A tryptophan in a loop just past a helix is the landmark of this site on a DUF2188 domain-containing protein from Streptomycetaceae. The binder is an antibody Fv.

Target sequence: MTQFETVAPTEAHPTRDEYVVERDLGDGRWVVDSISPAPIPEQAATDAASFIGAWPDHDAAYRIVRRTITSTVIAVHPNPKENQA

Starting design: VH: QVQLQESGPGLVKPSETLSLTCTVSGYSSSKNTMWGWIRQPPGKGLEWIGSIFDNGLTYYNPSLKTRVTISVDTSKNQFSLKLSSVTAADTAVYYCARVSQLRSSSSKHYYRALDIWGQGTMVTVSS VL: QSALTQPPSASGSPGQSVTISCTGTSSDVGYYLSVSWYQQHPGKAPKLMIYEVSDRPSGVPDRFSGSKSGNTASLTVSGLQAEDEADYYCSSLGNYYGWVFGGGTKLTVL

This is the structural model for those sequences.
Amino acid sequence: MTQFETVAPTEAHPTRDEYVVERDLGDGRWVVDSISPAPIPEQAATDAASFIGAWPDHDAAYRIVRRTITSTVIAVHPNPKENQA
Amino acid sequence: QVQLQESGPGLVKPSETLSLTCTVSGYSSSKNTMWGWIRQPPGKGLEWIGSIFDNGLTYYNPSLKTRVTISVDTSKNQFSLKLSSVTAADTAVYYCARVSQLRSSSSKHYYRALDIWGQGTMVTVSS
Amino acid sequence: QSALTQPPSASGSPGQSVTISCTGTSSDVGYYLSVSWYQQHPGKAPKLMIYEVSDRPSGVPDRFSGSKSGNTASLTVSGLQAEDEADYYCSSLGNYYGWVFGGGTKLTVL
């Protein structure tokens, strides 16, 4: 009753994309500049361009990264069974 | 020597609009600067409300976006917060703060942090 | 519920070291890239102590140090003093170029 049980994989939530802005720091590393769960890349790009224009960072470049999120059920904790006595 | 001071009514009735002003002193930068509003309900943690650049560009916490307006008046060295349709859940200490772009010592990273805060003003939402 | 998890309390005796943790989820990249720490004494505004995981603003003593391992950032206060008794908040970049704060840790000096 208290143990998680492995189940056949099933989709838990629809697959979705989100878009984030990353900043290059001049050493080959890229870091997230903002958490921006924009549903389309044009929104992320518009928000980033406005921010960059207001507060430029001359040592950095920026990029838009698409993250694809899949959600799969892999285990279930059985619901305490209704009394069957 | 930048200093920030919040001002506004300490008591607001439910369903009305909370309105605060932050007055900035000791500041004369010619570059665009970013300012923020943060609140803290009694005995609870900090919540970012929104931010504004001197040029008027604004960013809001999505949980508050439909009720919040932040504006700036650079001729008075002031920026303001309006929060509409308030309830008891909006009772908090409200802080204004300066956002600075700080350089990382370990890389060329720039990090945004709230480096100068006002003293805070308590706003109570009550009949 | 904060997206950054801190223990509600921590304690130590004068002269000891105390470490306060701040843990984000691995699926939310902002939680572990740029962590700041704020100190807040009762009735006072927060003060920035650490930014970008481990950097100190001018005027913050080096007995305040920060680090990060995986999805967890840490603030260590060494040589603990009575005036270090305060609430400590971590923060990270959040939605729409804003900030997410942890729930805070009350540090008690015994």
């Amino acid at each position: 009753m208290t143990q998680f049980e492995t189940v056949a994989p099933t989709e838990a939530h629809p697959t979705r994309d989100e878009y984030v802005v990353e900043r290059d720091l001049g050493d080959g590393r890229w870091v997230v500049d903002s958490i921006s769960p924009a549903p389309i890349p044009e929104q992320a790009a518009t928000d980033a361009a406005s921010f960059i224009g207001a507060w430029p960072d001359h040592d950095a470049a920026y990029r838009i990264v698409r993250r694809t999120i899949t959600s799969t059920v892999i285990a279930v904790h059985p619901n305490p069974k209704e009394n069957q006595a | 020597q930048v200093q920030l001071q919040e001002s506004g009514p300490g008591l607001v009735k439910p369903s009305e609009t909370l309105s605060l002003t932050c007055t900035v002193s000791g500041y004369s930068s010619s570059k665009n600067t970013m300012w923020g509003w943060i609140r803290q309900p009694p005995g609870k943690g900090l919540e970012w409300i929104g931010s504004i650049f001197d040029n008027g560009l604004t960013y809001y916490n999505p949980s508050l976006k439909t009720r919040v307006t932040i504006s700036v008046d650079t001729s008075k060295n002031q920026f303001s917060l309006k929060l509409s349709s308030v309830t008891a859940a909006d009772t908090a200490v409200y802080y204004c703060a300066r956002v600075s772009q700080l350089r990382s010592s370990s890389s060329k990273h720039y990090y945004r942090a709230l480096d100068i805060w006002g003293q805070g003003t308590m706003v109570t939402v009550s009949s | 519920q904060s997206a950054l998890t801190q223990p509600p309390s921590a304690s130590g005796s004068p002269g000891q070291s105390v470490t306060i943790s701040c843990t984000g989820t691995s699926s939310d990249v902002g939680y572990y890239l740029s962590v700041s720490w704020y100190q807040q004494h009762p009735g006072k505004a927060p003060k920035l102590m650490i930014y970008e995981v481990s950097d100190r603003p001018s005027g913050v003593p080096d007995r305040f140090s920060g680090s990060k391992s995986g999805n967890t950032a840490s603030l260590t206060v060494s040589g603990l003093q009575a005036e270090d008794e305060a609430d400590y908040y971590c923060s990270s970049l959040g939605n729409y170029y804003g900030w997410v704060f942890g729930g805070g840790t009350k540090l008690t000096v015994l």

Antibody residues are marked HC (heavy chain) or LC (light chain) and numbered sequentially along each chain; unmarked residues belong to the target. At the start, the heavy chain gathers around that tryptophan, Trp55, and nearby Phe51, while the light chain reaches the strand running from Val31 to Ser34.

Structures and outcomes alike are computed, not measured, with each swap's effect inferred from the modelled complex. Each variant is compared with the current lead, the best design so far.

## Variant 1

Q: How does the starting design fare with HC Tyr59 to Leu, LC Ser27 to Gln and LC Leu93 to Ile?

A: It ranks worse, and the swaps are dropped. HC Tyr59 originally rests against Phe51, LC Leu93 grazes Asp33, and LC Ser27 has no steady contact. The variant cannot be placed reliably on the target, and no single swap can be blamed.

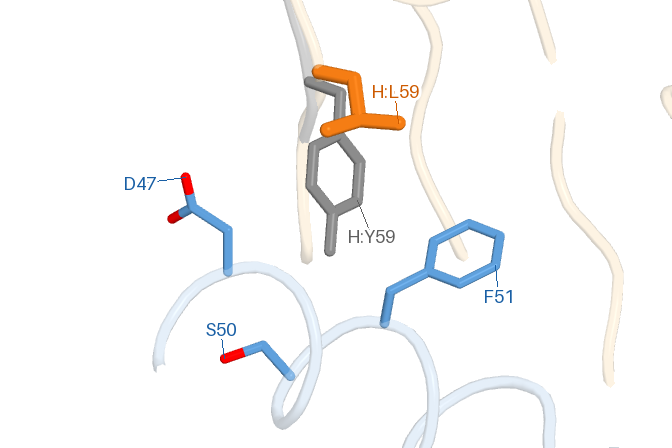
HC Tyr59 to Leu, overlaid on the earlier pose near Asp47, Ser50 and Phe51, with the old side chain gray, the new one orange and target residues blue. Here and below, any dashes link polar atoms that lie close in one sampled model; the text follows the consensus of the predictions, so the two can differ.

## Variant 2

Q: What about HC Phe53 to Asp, HC Lys108 to Val and LC Val29 to Ile?

A: The trio underperforms in silico. In the current lead, HC Phe53 packs against Phe51, Ala54 and Trp55, HC Lys108 lies against Asp59, and LC Val29 makes no consistent contact. No dependable pose emerges for the variant. A charge on that hydrophobic patch is plausibly costly, though it is not tested alone.

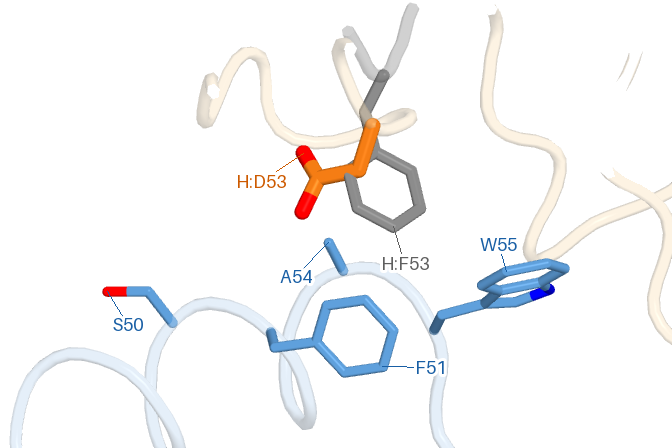
HC Phe53 to Asp, overlaid on the earlier pose beside Phe51, Ala54 and Trp55.

## Variant 3

Q: What does LC Leu93 to Ile do by itself?

A: It is predicted to boost binding and becomes the current lead. Where leucine only brushes Asp33, isoleucine packs against both Val32 and Asp33, perhaps because branching nearer the backbone fits this strand. Elsewhere, HC His109 and HC Tyr111 engage Leu25, and LC Tyr96 hydrogen-bonds to Ser34.

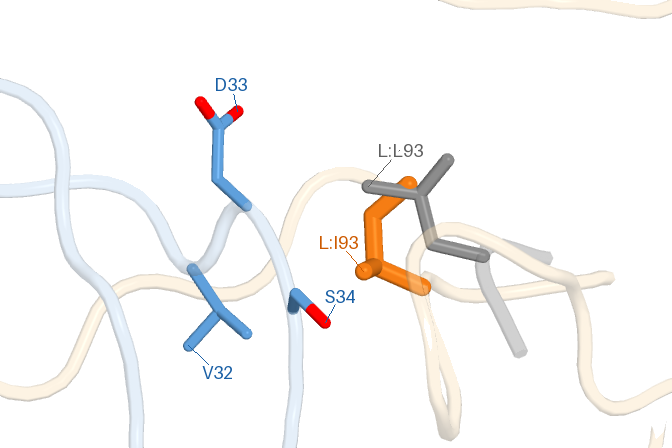
LC Leu93 to Ile beside Val32, Asp33 and Ser34.

## Variant 4

Q: What follows from HC Asn55 to Ile, LC Tyr96 to Trp and LC Tyr97 to Met?

A: Predicted affinity decreases sharply. In the current lead, HC Asn55 grazes Ala54, both tyrosines hydrogen-bond to Ser34 through their backbones, LC Tyr96 meets Ile35 and Pro37, and LC Tyr97 reaches Phe51. The variant's placement is uncertain, leaving the cause unresolved.

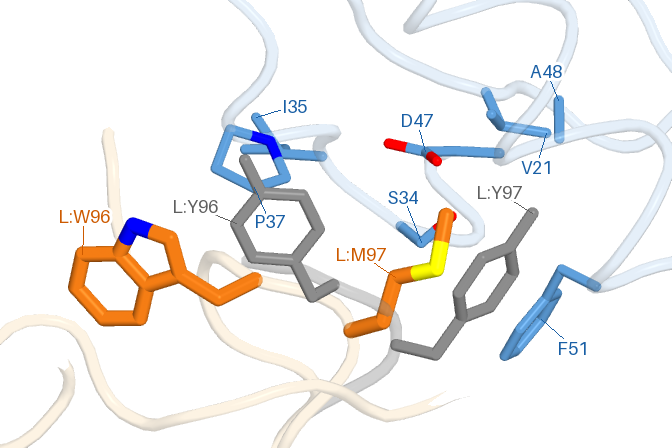
LC Tyr96 to Trp and LC Tyr97 to Met near Ser34, Ile35, Pro37 and Phe51.

## Variant 5

Q: How does LC Tyr32 to Arg, in the first light-chain loop, compare?

A: It ranks about the same and is not kept. Packing moves from Val31 to Val32, while HC Asn32 loses its bond to the Ala54 backbone and HC Tyr111 leaves Leu25.

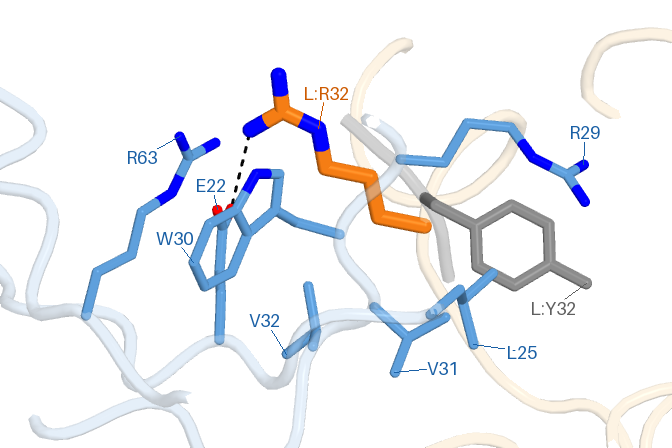
LC Tyr32 to Arg near Arg29, Val31 and Val32.

## Variant 6

Q: Next door, what is the effect of LC Leu33 to Tyr?

A: The variant is predicted to bind better and takes over as the current lead. Leucine has no steady contact at this stage, whereas tyrosine packs against Val32 and Ile35 and hydrogen-bonds to Arg67. A long ring with a polar tip seems suited to hydrophobic residues bordered by a charge.

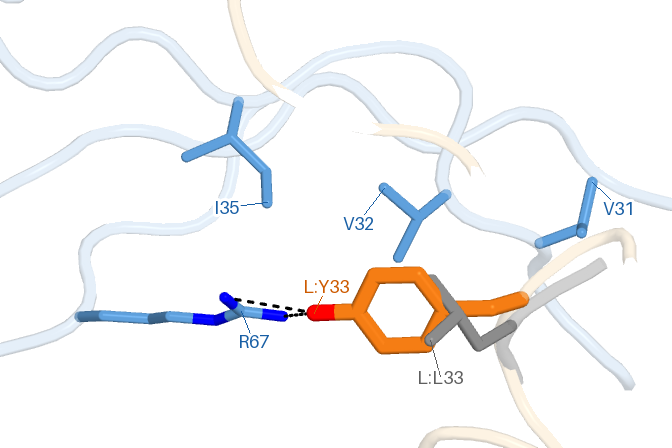
LC Leu33 to Tyr beside Val32, Ile35 and Arg67.

## Variant 7

Q: What happens with LC Tyr33 to Asp?

A: It ranks worse, so tyrosine stays. Aspartate touches Val31 and bonds to the Val32 backbone, but gives up Ile35 and Arg67, although LC Tyr31 now contacts that arginine. Aspartate is probably too short to span the same surface.

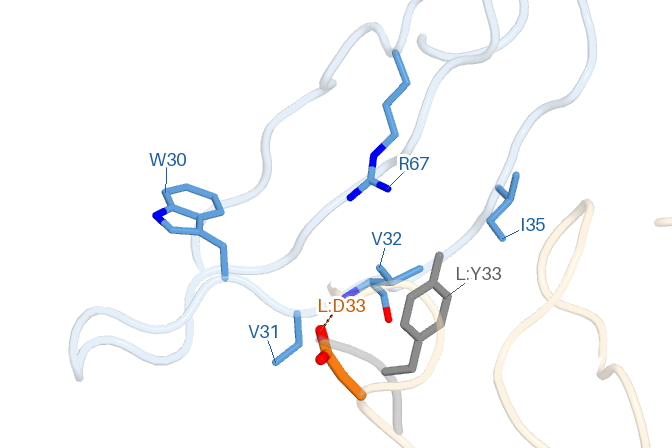
LC Tyr33 to Asp near Val31, Val32, Ile35 and Arg67.

## Variant 8

Q: With LC Tyr33 in place, how does LC Tyr32 to Arg fare?

A: Predicted binding is essentially unchanged, and the current lead stands. The backbone hydrogen bond with Val32 survives. Arginine adds packing on Val31 but brings its positive charge near Arg29, and these effects may cancel.

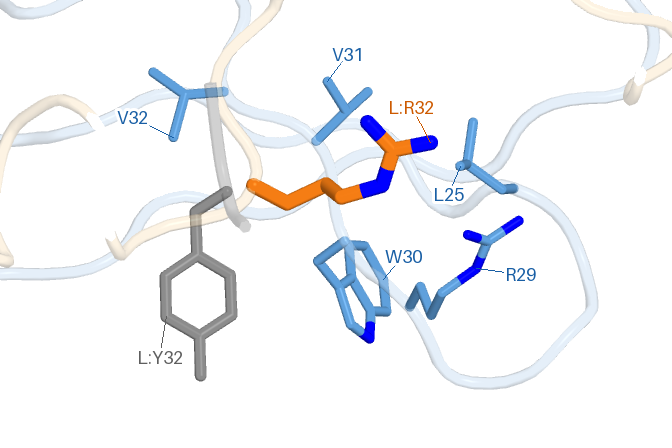
LC Tyr32 to Arg beside Arg29, Val31 and Val32.

## Variant 9

Q: In the third heavy-chain loop, what does HC Gln101 to Phe do?

A: It is predicted to diminish binding greatly. Glutamine packs against Trp55, and phenylalanine adds Phe51, but HC Asn32, HC Met34 and HC Phe53 all lose contacts with Trp55. The rigid ring may disrupt their arrangement. New contacts from HC Tyr110 to Trp55 and HC Lys31 to Asp57 do not compensate.

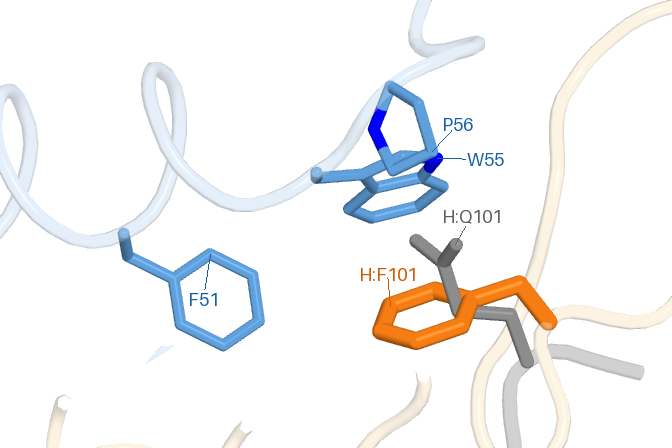
HC Gln101 to Phe beside Phe51, Trp55 and Pro56.

## Variant 10

Q: How does LC Tyr97 to Phe, which removes a hydroxyl, turn out?

A: It ranks level with the current lead and is not adopted. Phenylalanine keeps the contacts with Asp33, Ser34 and Phe51 and adds Val21, Asp47 and Ala48. Elsewhere, LC Asn95 gains a bond to Ile35 while HC His109 loses one to Leu25. The hydroxyl appears dispensable.

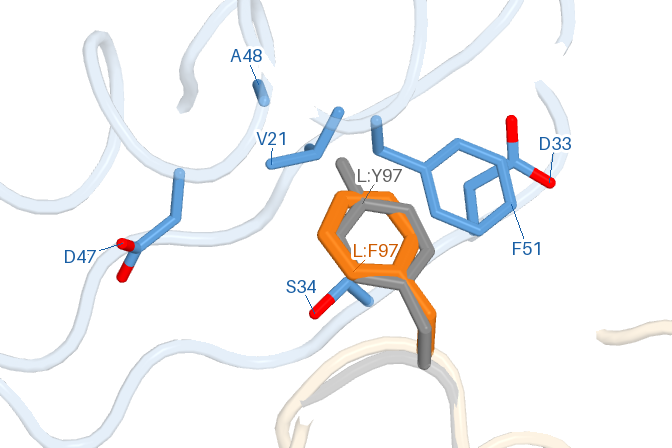
LC Tyr97 to Phe among Val21, Ser34, Asp47 and Phe51.

## Variant 11

Q: What comes of HC Arg112 to His?

A: The variant underperforms badly in silico. Arginine forms a salt bridge with Asp33, bonds to its backbone and packs against Phe51 and Trp55. With histidine, no convincing pose is found. Shorter and mostly neutral, it probably cannot serve both the acid and the rings.

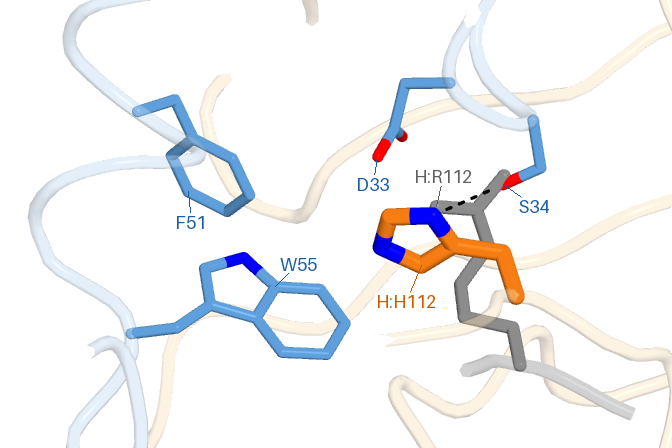
HC Arg112 to His near Asp33, Phe51 and Trp55.

## Variant 12

Q: In the third light-chain loop, how does LC Asn95 to Tyr perform?

A: Predicted affinity increases, making this the current lead. Asparagine touches only Pro37, while tyrosine also covers Ile35, suggesting that a broad ring suits this nonpolar stretch. LC Tyr31 also gains packing on Val32, and LC Tyr32 on Leu25.

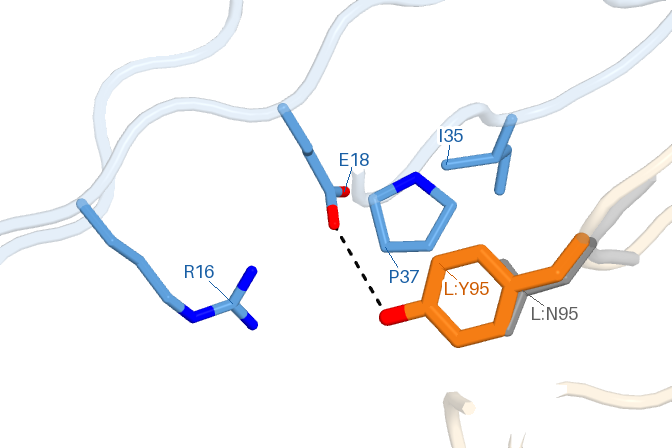
LC Asn95 to Tyr beside Ile35 and Pro37.

## Variant 13

Q: In the second heavy-chain loop, what about HC Tyr59 to Asn?

A: It ranks far worse. Tyrosine packs against Phe51 and bonds to the backbones of Asp47 and Phe51, whereas asparagine only skims Ser34, Ile35 and Phe51. The antibody shifts, losing contacts with Leu25, Val31 and Val32. The ring probably helps seat it against the helix.

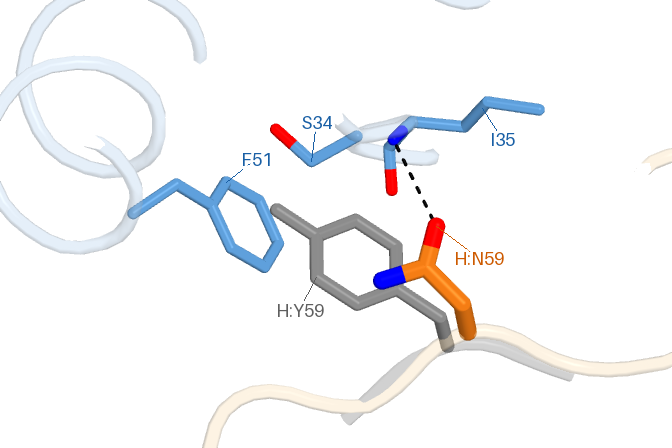
HC Tyr59 to Asn near Ser34, Ile35 and Phe51, with the old binder overlaid on the new pose.

## Variant 14

Q: How does the design respond to LC Gly94 to Pro?

A: It is predicted to bind much worse. Glycine forms a backbone-to-backbone hydrogen bond with Ile35, while the proline variant has no reliable pose. Proline lacks an amide hydrogen and restricts the loop's shape, and either could spoil that pairing.

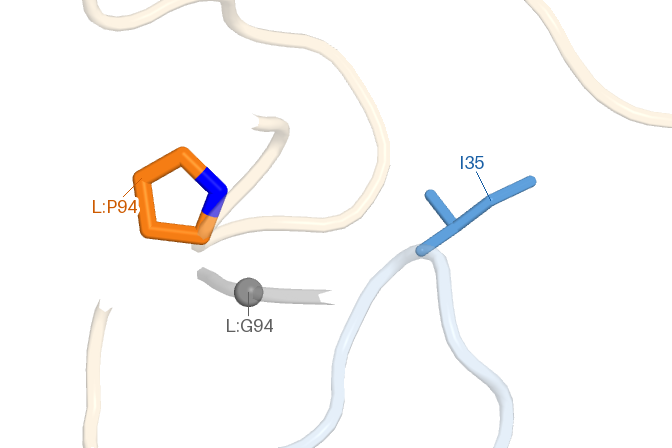
LC Gly94 to Pro beside Ile35.

## Variant 15

Q: What does LC Tyr96 to Ile bring?

A: Predicted affinity holds about steady, and tyrosine is retained. Isoleucine preserves the backbone bonds to Ser34 and Ile35 and the packing on Pro37, and adds Asp47, though some contacts lapse elsewhere. The backbone seems to matter more here than the ring.

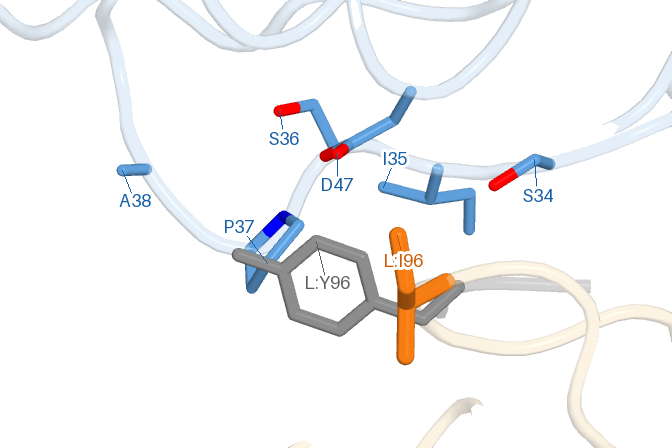
LC Tyr96 to Ile near Ser34, Ile35, Pro37 and Asp47.

## Variant 16

Q: What results from combining HC Tyr59 to Phe, HC Gln101 to Arg and HC Tyr111 to Phe?

A: The combination outperforms the current lead in silico and replaces it. HC Phe59 gives up the tyrosine's hydrogen bonds but packs against Asp47 and Phe51. HC Arg101 stays on Trp55 and adds a bond to the Pro56 backbone, while HC Phe111 keeps Leu25 and Val31. LC Tyr32 also gains a bond to Arg29. No swap can be credited individually.

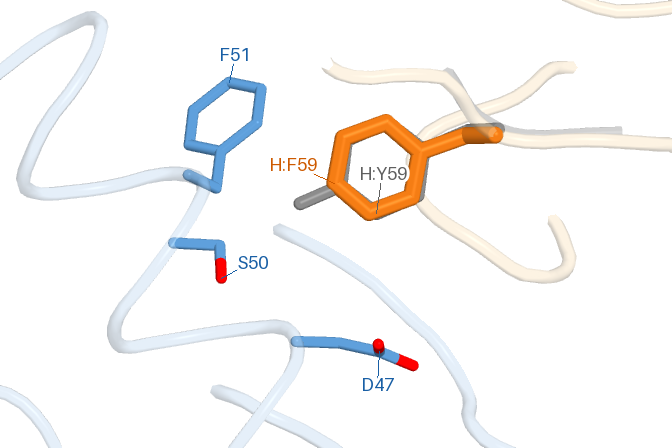
HC Tyr59 to Phe beside Asp47, Ser50 and Phe51.

## Variant 17

Q: What is the effect of LC Tyr32 to Phe?

A: It is predicted to diminish binding and is set aside. Tyrosine packs against Leu25, Arg29, Trp30 and Val31, hydrogen-bonds to Arg29 and pairs backbones with Val32. Phenylalanine holds no steady contact, and LC Tyr33 loses Ile35. Since arginine is tolerated in earlier leads, a polar tip may be what counts.

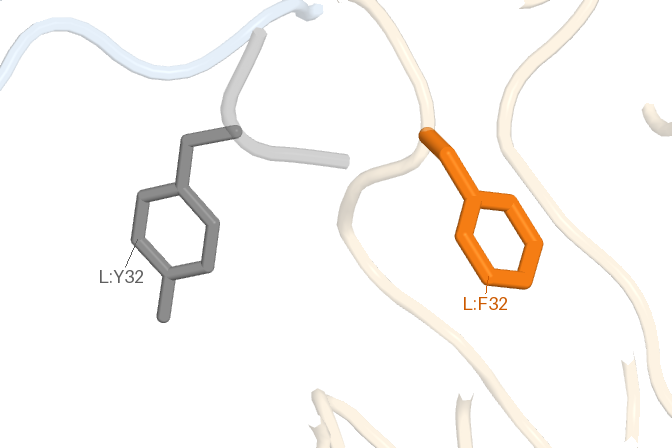
LC Tyr32 to Phe, with the old binder overlaid on the new pose and no target residue close enough to draw.

## The resulting design

Variant 16 is the best overall, ranking far better than the start, with a confidently predicted interface. It carries LC Tyr33, LC Ile93, LC Tyr95, HC Phe59, HC Arg101 and HC Phe111.

Final design: VH: QVQLQESGPGLVKPSETLSLTCTVSGYSSSKNTMWGWIRQPPGKGLEWIGSIFDNGLTFYNPSLKTRVTISVDTSKNQFSLKLSSVTAADTAVYYCARVSRLRSSSSKHYFRALDIWGQGTMVTVSS VL: QSALTQPPSASGSPGQSVTISCTGTSSDVGYYYSVSWYQQHPGKAPKLMIYEVSDRPSGVPDRFSGSKSGNTASLTVSGLQAEDEADYYCSSIGYYYGWVFGGGTKLTVL

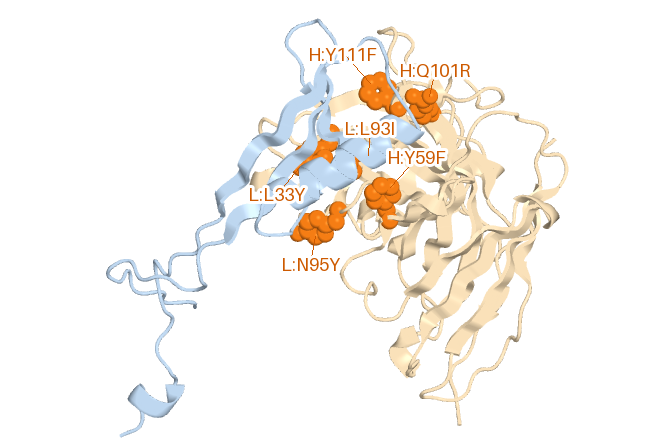
The final complex, with the target pale blue, the binder pale orange and side chains changed from the start as orange spheres.

## What the target wants

Around Phe51 and Trp55, the predictions favor hydrophobic cover from HC Met34 and HC Phe53, an aromatic ring at HC 59, and a flexible polar side chain at HC 101. HC Arg112 links this patch to Asp33.

Along Val32 to Pro37, they favor isoleucine at LC 93, tyrosines at LC 33 and LC 95, a polar-tipped residue at LC 32, and backbone hydrogen bonds from LC Gly94 and LC 96. LC 96 also accepts isoleucine, and LC 97 phenylalanine.

They disfavor small polar residues at HC 59 or LC 33, phenylalanine at HC 101 or LC 32, histidine at HC 112 and proline at LC 94.